Designing a minibinder against a Balneolaceae response regulator

The target is a DNA-binding response regulator from Balneolaceae, possibly a single domain of it.

Target sequence: MKNGDKQVTNTLTLLEAYSLLSRNECRVLRKMAEGKSNRQIARELFISKKTVENHICNIGCVLNKKGKGLVRAWIDKEQARFLHPK

Starting binder sequence: PNEDADEKVENIADVIERMIKSEPSKKEIRLALSLLKSYMKYPEKLSPETFERAQELYEQLEAL

Backbone model:
């Protein structure tokens, strides 16, 4: 346990994410940061839910958060200070 | 394109405004300053309004 925790070295912030991502990925990420579900995002952007899932996958690749739900978990846990409950 | 840069800066600015209200660390302040500076380097890619917003936030962050 003592030597295995090297998580601190791979942190990206929401600021860096917006700088690295494409326009469509930024729009999806922004709505995720606003607490919107994939269904809501799809409706608001006039795209399919599958397309939203593909964008989230691409976001995960850029952020090194590969795996289902990891981008959302990152938003909820590691970037909570930047999220604003309405 | 110029619209792409404007949209990115506006997204970054929204995050920075929330960050300022949440007692940001010195590391987060330095990152925000660096990102704003990189976009302000090319003011011709930004609308005047977006550039002014970035500049105002840059000054606010320097004051922290």
């Amino acid at each position: 346990m003592k030597n295995g925790d090297k998580q601190v070295t791979n942190t990206l912030t929401l600021l860096e994410a917006y700088s690295l991502l494409s326009r469509n990925e930024c729009r999806v990420l922004r709505k995720m940061a606003e607490g919107k579900s994939n269904r809501q995002i799809a409706r608001e952007l006039f795209i399919s839910k599958k397309t939203v899932e593909n964008h989230i996958c691409n976001i995960g690749c850029v952020l090194n958060k590969k795996g289902k739900g990891l981008v959302r978990a990152w938003i909820d846990k590691e970037q909570a200070r930047f999220l604003h409950p309405k | 394109p110029n619209e792409d840069a404007d949209e990115k800066v506006e997204n970054i600015a929204d995050v920075i405004e929330r960050m300022i209200k949440s007692e940001p660390s010195k590391k987060e302040i330095r990152l925000a300053l660096s990102l704003l500076k990189s976009y302000m380097k090319y003011p011709e890619k930004l609308s005047p309004e977006t550039f002014e917003r970035a500049q105002e936030l840059y000054e606010q962050l320097e004051a922290l």

Every structure and every effect on binding described here comes from computation, not from measurement.

The first step substitutes Arg18→Asn in the binder's first helix, and predicted binding is reduced. Arg18 lies against target Phe82 and hydrogen-bonds to its backbone. With Asn, the model cannot place the binder reliably, so the shorter side chain may simply lack the reach. The starting design remains the parent, the best design so far, on which each step builds.

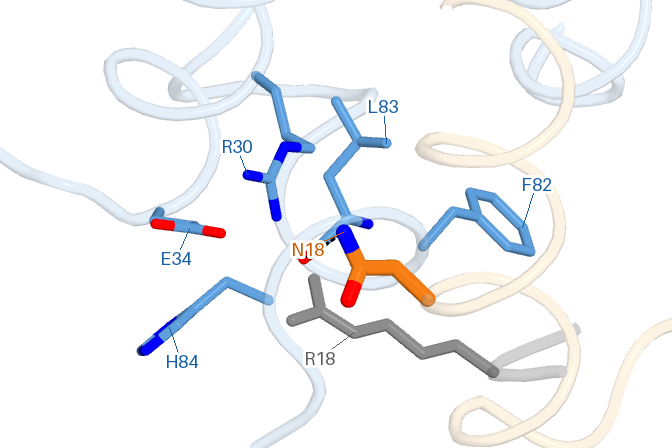
Arg18→Asn near target Phe82 and His84, with the old side chain in gray, the new one in orange and target residues in blue. In every panel, a dashed line is a polar contact in that particular model; a bond that most other predictions lack is treated as absent in the text.

Tyr39→Trp, in the second helix, leaves predicted binding essentially unchanged. Tyr39 only grazes target Ser19, and Trp finds no lasting partner. A larger ring seems to offer little at the rim of the interface, and Tyr stays.

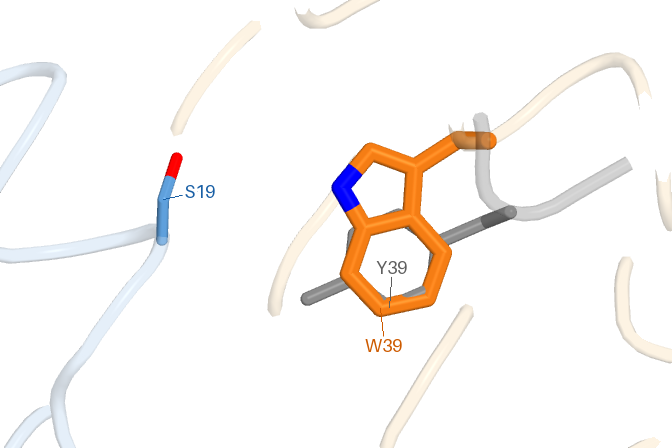
Tyr39→Trp beside target Ser19.

The next step combines Lys8→Arg, Pro24→Val and Leu31→Val, and it outperforms the parent in silico. In the first helix, Lys8 hydrogen-bonds to the backbone of target Ser19 and Leu21 and rests against Cys26, whereas Arg8 bonds to the backbone of Tyr18 and Leu21. In the binder's loop, Pro24 brushes target Arg81, and Val24 has no consistent contact. In the second helix, Val31 keeps target Leu15 and Glu16 but loses Thr13. Binder Ile12 also gains contact with Leu15. This step cannot apportion the credit, and all three substitutions enter the parent.

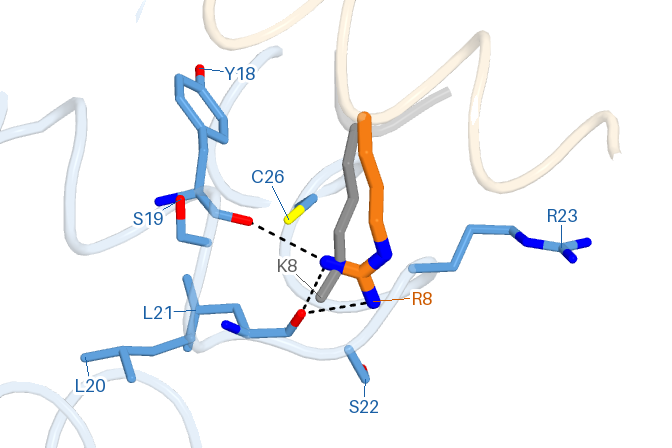
Lys8→Arg with target Tyr18, Ser19, Leu21 and Cys26.

Val15→Thr, Lys21→Gln and Leu35→Met together are predicted to impair binding. Binder Val15 nestles among target Leu14, Leu15, Tyr18 and Phe82, of which Thr retains only Leu15. Gln21 gives up the faint contact of Lys21 with target Pro85 and Lys86, and Met35 keeps target Leu15 but loses Ser19. Elsewhere, binder Val31 leaves the interface and Ser22 gains a hydrogen bond to the Phe82 backbone. A hydroxyl in a hydrophobic patch is a plausible cost, but it is not tested alone. The set is dropped.

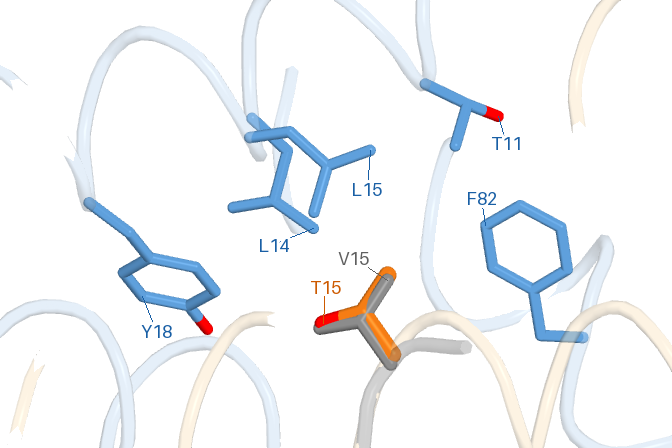
Val15→Thr among target Leu14, Leu15, Tyr18 and Phe82.

With Ile12→Leu in the first helix, predicted binding stays about level. Both isomers touch target Leu15, which suggests that either shape supplies enough nonpolar surface. The parent keeps Ile.

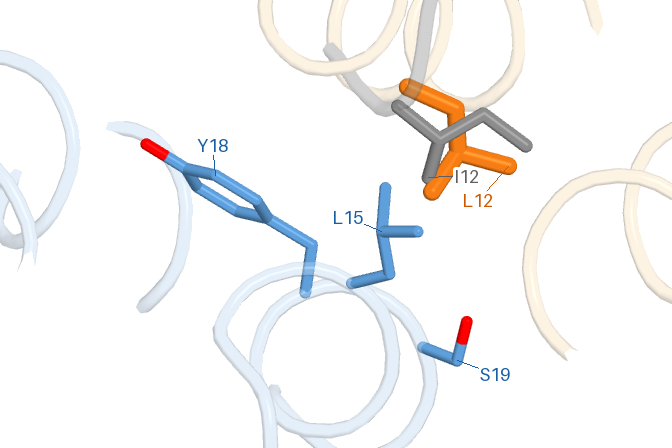
Ile12→Leu next to target Leu15.

Val15→His makes the binder much less likely to bind, by the model. The snug contacts of Val with target Leu14, Leu15, Tyr18 and Phe82 give way to an uncertain docking. The imidazole ring is probably too bulky and polar for this patch, and Val is retained.

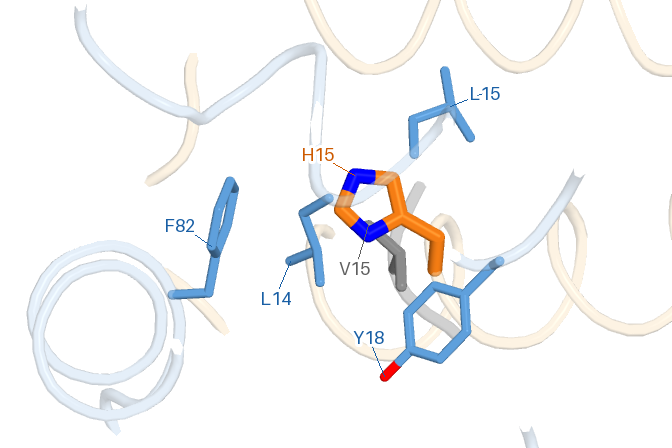
Val15→His among target Leu14, Leu15, Tyr18 and Phe82.

Asp4→Glu, near the start of the first helix, is predicted to improve binding. Asp4 touches target Arg23 and forms a salt bridge with it, while Glu4 keeps the contact without the bridge. The contacts therefore do not explain the gain, though Glu is generally the better helix former. Glu4 joins the parent.

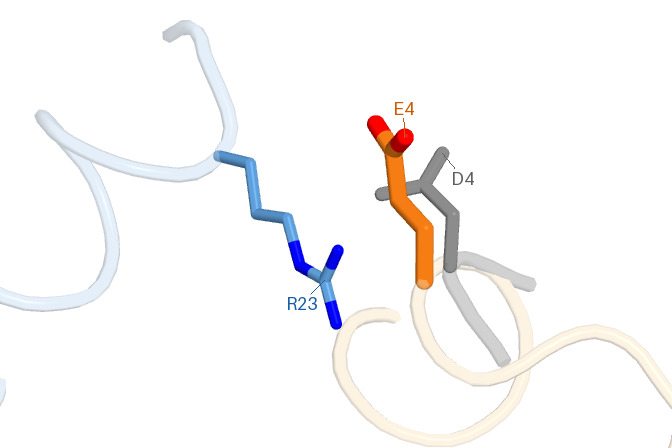
Asp4→Glu beside target Arg23.

Arg8→Lys, Val15→His and Leu35→Ile together underperform by a wide margin in silico. Lys8 trades the backbone bond to target Tyr18 for one to Ser19, keeps Leu21 and touches Cys26. His15 stays against target Leu14 and Leu15 but exchanges Tyr18 for Phe82, which binder Arg18 stops leaning on. Ile35 adds target Glu16 to its Leu15 contact. His15 is the leading suspect, given its effect alone, and none of the three is kept.

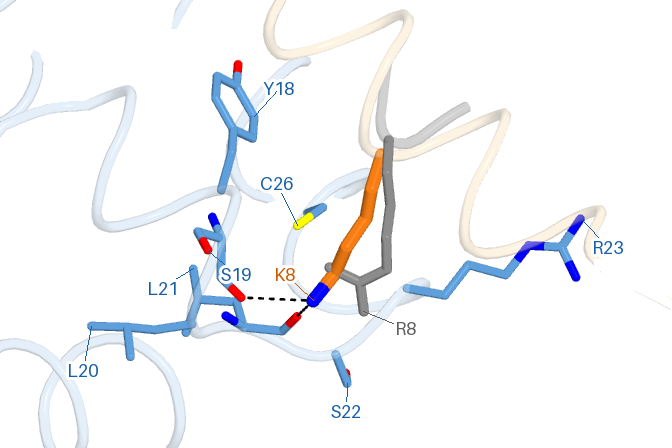
Arg8→Lys with target Tyr18, Ser19, Leu21 and Cys26.

Val31→Leu restores the starting residue, and predicted binding is improved. Both side chains meet target Leu15 and Glu16, so any advantage may lie in a closer fit or in the stronger helical preference of Leu. The result suggests that Val31 was carried along by its companions in the earlier triple substitution. The parent now has Leu31.

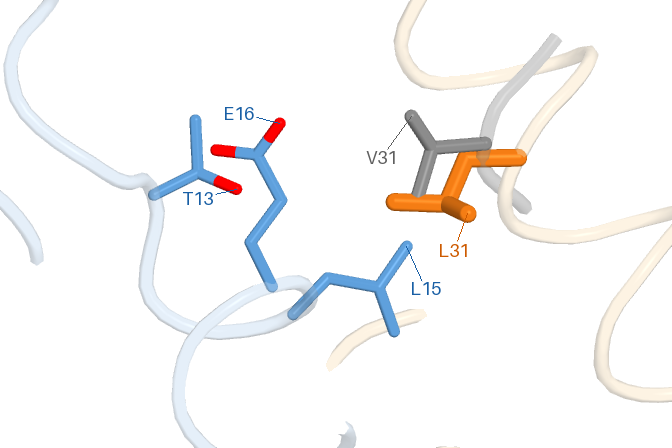
Val31→Leu with target Thr13, Leu15 and Glu16.

Ser22→Arg, in the binder's loop, is predicted to impair binding severely. Ser22 sits against target Phe82. Arg spreads across Arg81, Phe82 and His84 and hydrogen-bonds to the Arg81 backbone, while binder Ile16 gains target Leu15 and binder Glu28 loses Thr13. A richer set of contacts need not make a better design: one possible cost is the positive charge brought close to Arg81. Ser stays.

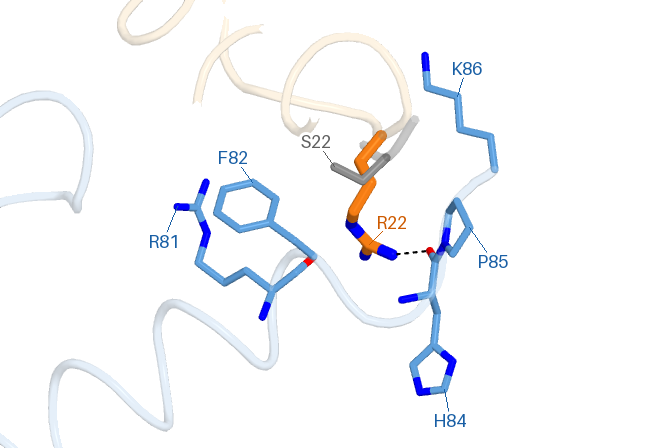
Ser22→Arg with target Arg81, Phe82 and His84.

After Met19→Leu in the first helix, the design is less likely to bind, by the model. Either residue contacts target Phe82, and binder Ile16 gains target Leu15, so the contacts give no clear reason. The flexible, unbranched Met may fit the ring better, and it is retained.

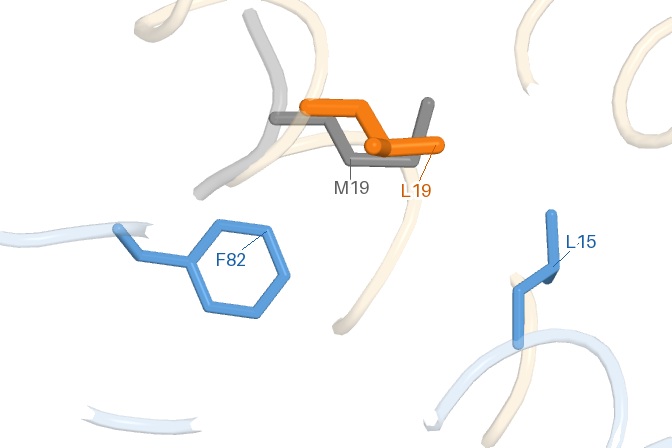
Met19→Leu between target Leu15 and Phe82.

Val15→His, applied to the current parent, sharply reduces predicted binding. Val contacts target Leu14, Leu15 and Tyr18, whereas the His variant has no dependable placement. The gains made elsewhere do not appear to buy tolerance here, and Val stays.

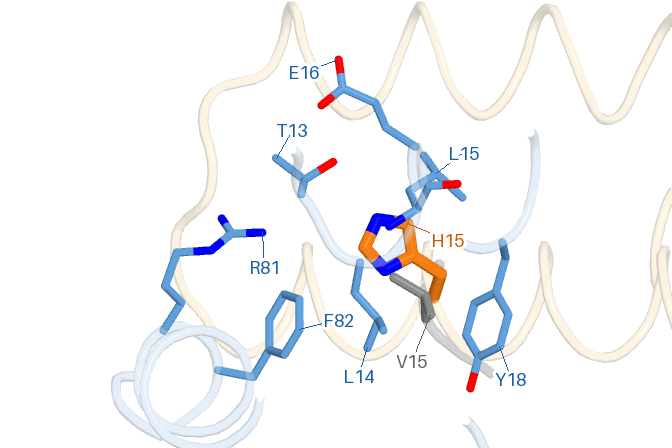
Val15→His near target Leu14, Leu15 and Tyr18, with the variant laid onto the parent's pose.

Val24→Pro returns the loop to its starting sequence and greatly underperforms in silico. Val24 only skims target Arg81 and Phe82, and Pro holds no stable contact. Binder Glu28 loses target Thr13, while binder Ile12 gains Ser19 and Ile16 gains Leu15. So large an effect from so marginal a contact suggests an indirect cause, perhaps the rigid Pro changing how the loop positions the helices. Val24 is kept.

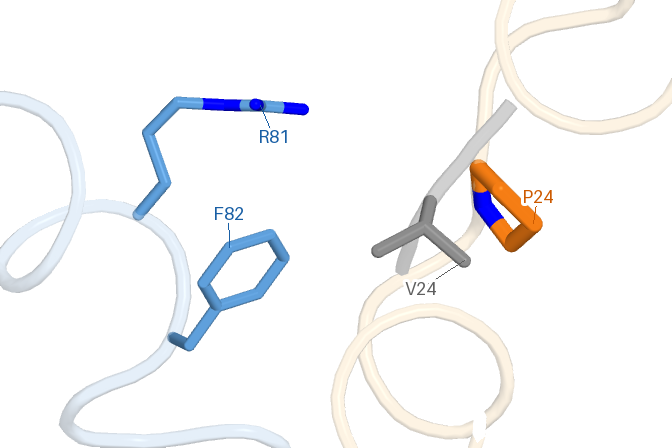
Val24→Pro near target Arg81 and Phe82.

Glu3→Pro, Val15→His and Ser22→Arg together strongly reduce predicted binding. In the parent, Glu3 forms a salt bridge with target Arg23, Val15 fills the patch at Leu14, Leu15 and Tyr18, and Ser22 touches Phe82. The variant cannot be docked with confidence. His15 and Arg22 are each costly alone, so the effect of Pro3 cannot be read, and the set is discarded.

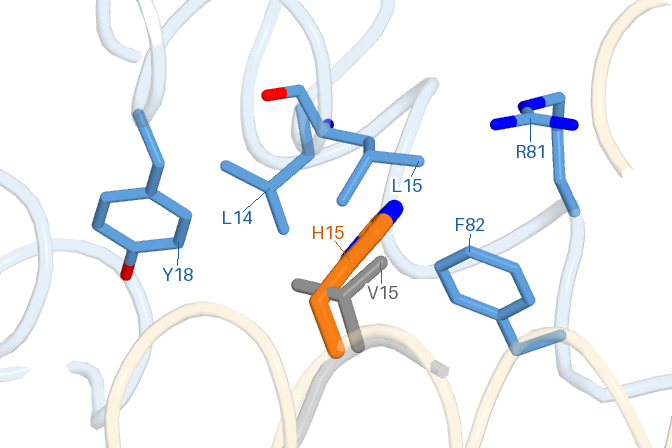
Val15→His near target Leu14, Leu15 and Tyr18, shown by overlaying the variant on the parent's pose.

Arg8→Lys, Glu10→Gln and Arg18→Gln, all in the first helix, make binding less likely, by the model. Lys8 keeps the bond to the target Leu21 backbone and also engages Ser19. Gln10 loses the slight contact of Glu10 with target Arg30. Gln18 still touches target Phe82 but lacks the hydrogen bond of Arg18 to Gln79. That loss fits the earlier result with Asn18, although the three effects cannot be separated. The parent is unchanged.

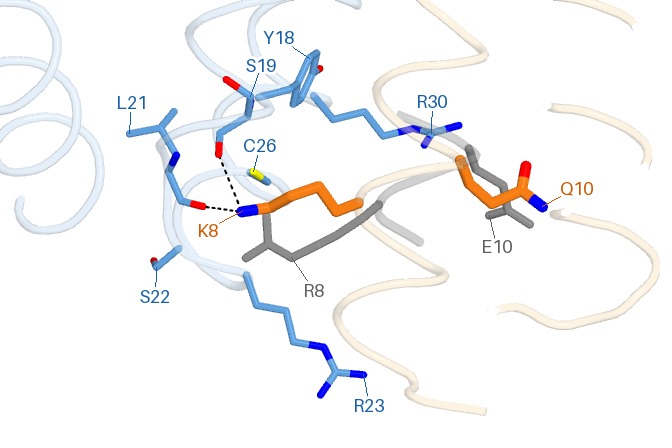
Arg8→Lys and Glu10→Gln with target Ser19, Leu21 and Arg30.

Arg8→Lys alone is predicted to impair binding. Arg bonds to the target Leu21 backbone, and Lys extends this to Tyr18 and Ser19, while binder Glu7 settles against target Arg23 and binder Ile16 against Leu15. These additions do not account for the decline. The broad guanidinium group may suit this stretch of backbone better than an amine does, and Arg8 remains.

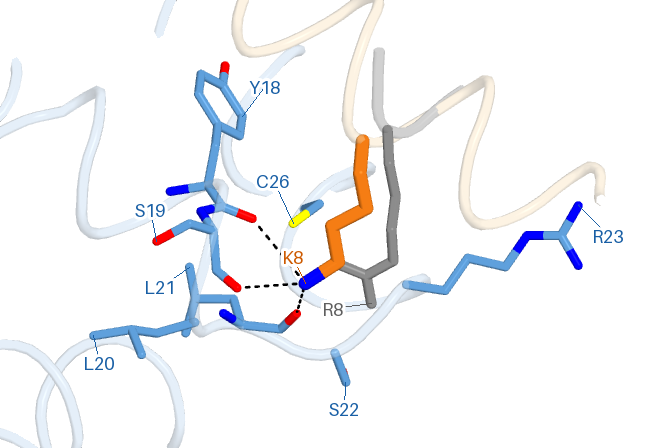
Arg8→Lys with target Tyr18, Ser19 and Leu21.

Asn11→Ile, in the first helix, underperforms in silico. Asn11 rests on target Tyr18 and hydrogen-bonds to Arg30. Ile touches Tyr18, Cys26 and Arg30, and binder Met19 gains target Leu15, but the hydrogen bond is gone. Added nonpolar contact apparently cannot replace a polar partner for Arg30, so Asn stays.

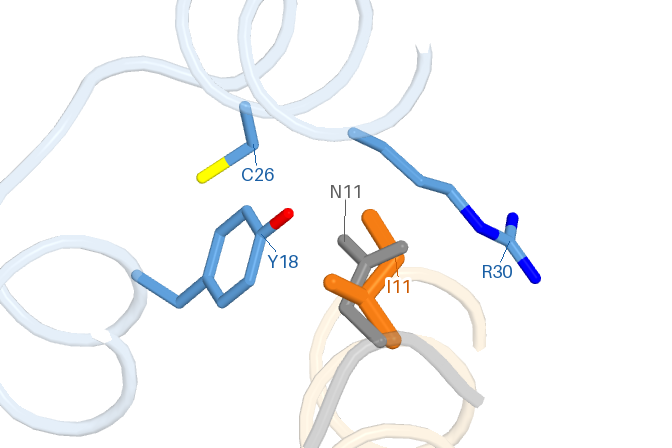
Asn11→Ile with target Tyr18, Cys26 and Arg30.

With Met19→Lys, predicted binding falls steeply. Met19 lies against target Phe82, and with Lys the model finds no trustworthy arrangement of the complex. A charge probably sits poorly at this nonpolar contact, and the substitution is rejected.

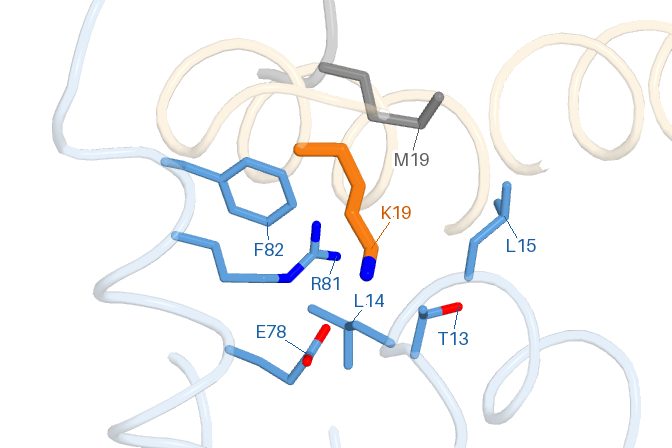
Met19→Lys near target Leu15 and Phe82, with the variant laid onto the parent's pose.

The best design overall carries Asp4→Glu, Lys8→Arg and Pro24→Val, with position 31 back at Leu. It far outperforms the starting design in silico, and its interface is predicted with confidence.

Final binder sequence: PNEEADERVENIADVIERMIKSEVSKKEIRLALSLLKSYMKYPEKLSPETFERAQELYEQLEAL

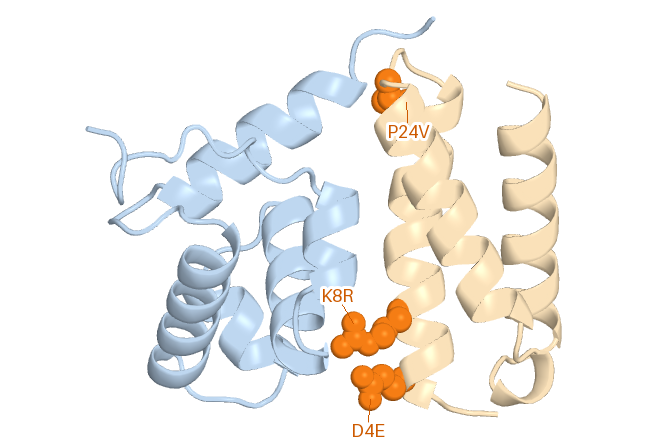
The final complex, with the target in pale blue, the binder in pale orange and the side chains that differ from the start as orange spheres.

The predictions favor a binder that covers the target's hydrophobic surface at Leu14, Leu15, Tyr18 and Phe82 with well-fitted nonpolar side chains. These are a compact Val at binder position 15, Met at 19, Leu at 31, and Ile or Leu at 12, with Leu35 also meeting target Leu15.

Around that core, the modelled interface pairs the target's arginines with acids: binder Glu3 and Glu7 with Arg23, Glu7 with Arg27, Asp14 with Arg30 and Glu28 with Arg81, although these pairs are not tested singly. The predictions prefer Glu at binder position 4, Arg at 8 for the target backbone at Leu21, Asn at 11 for Arg30, and the long Arg at 18 for Gln79 and Phe82. In the loop they favor a small Ser at 22 and Val at 24.

They weigh most heavily against His at binder position 15, Lys at 19, Arg at 22 and Pro at 24, and also against Lys at 8, Ile at 11, Asn at 18 and Leu at 19. For this target, predicted binding appears to depend more on suitable shape and chemistry at each site than on adding contacts.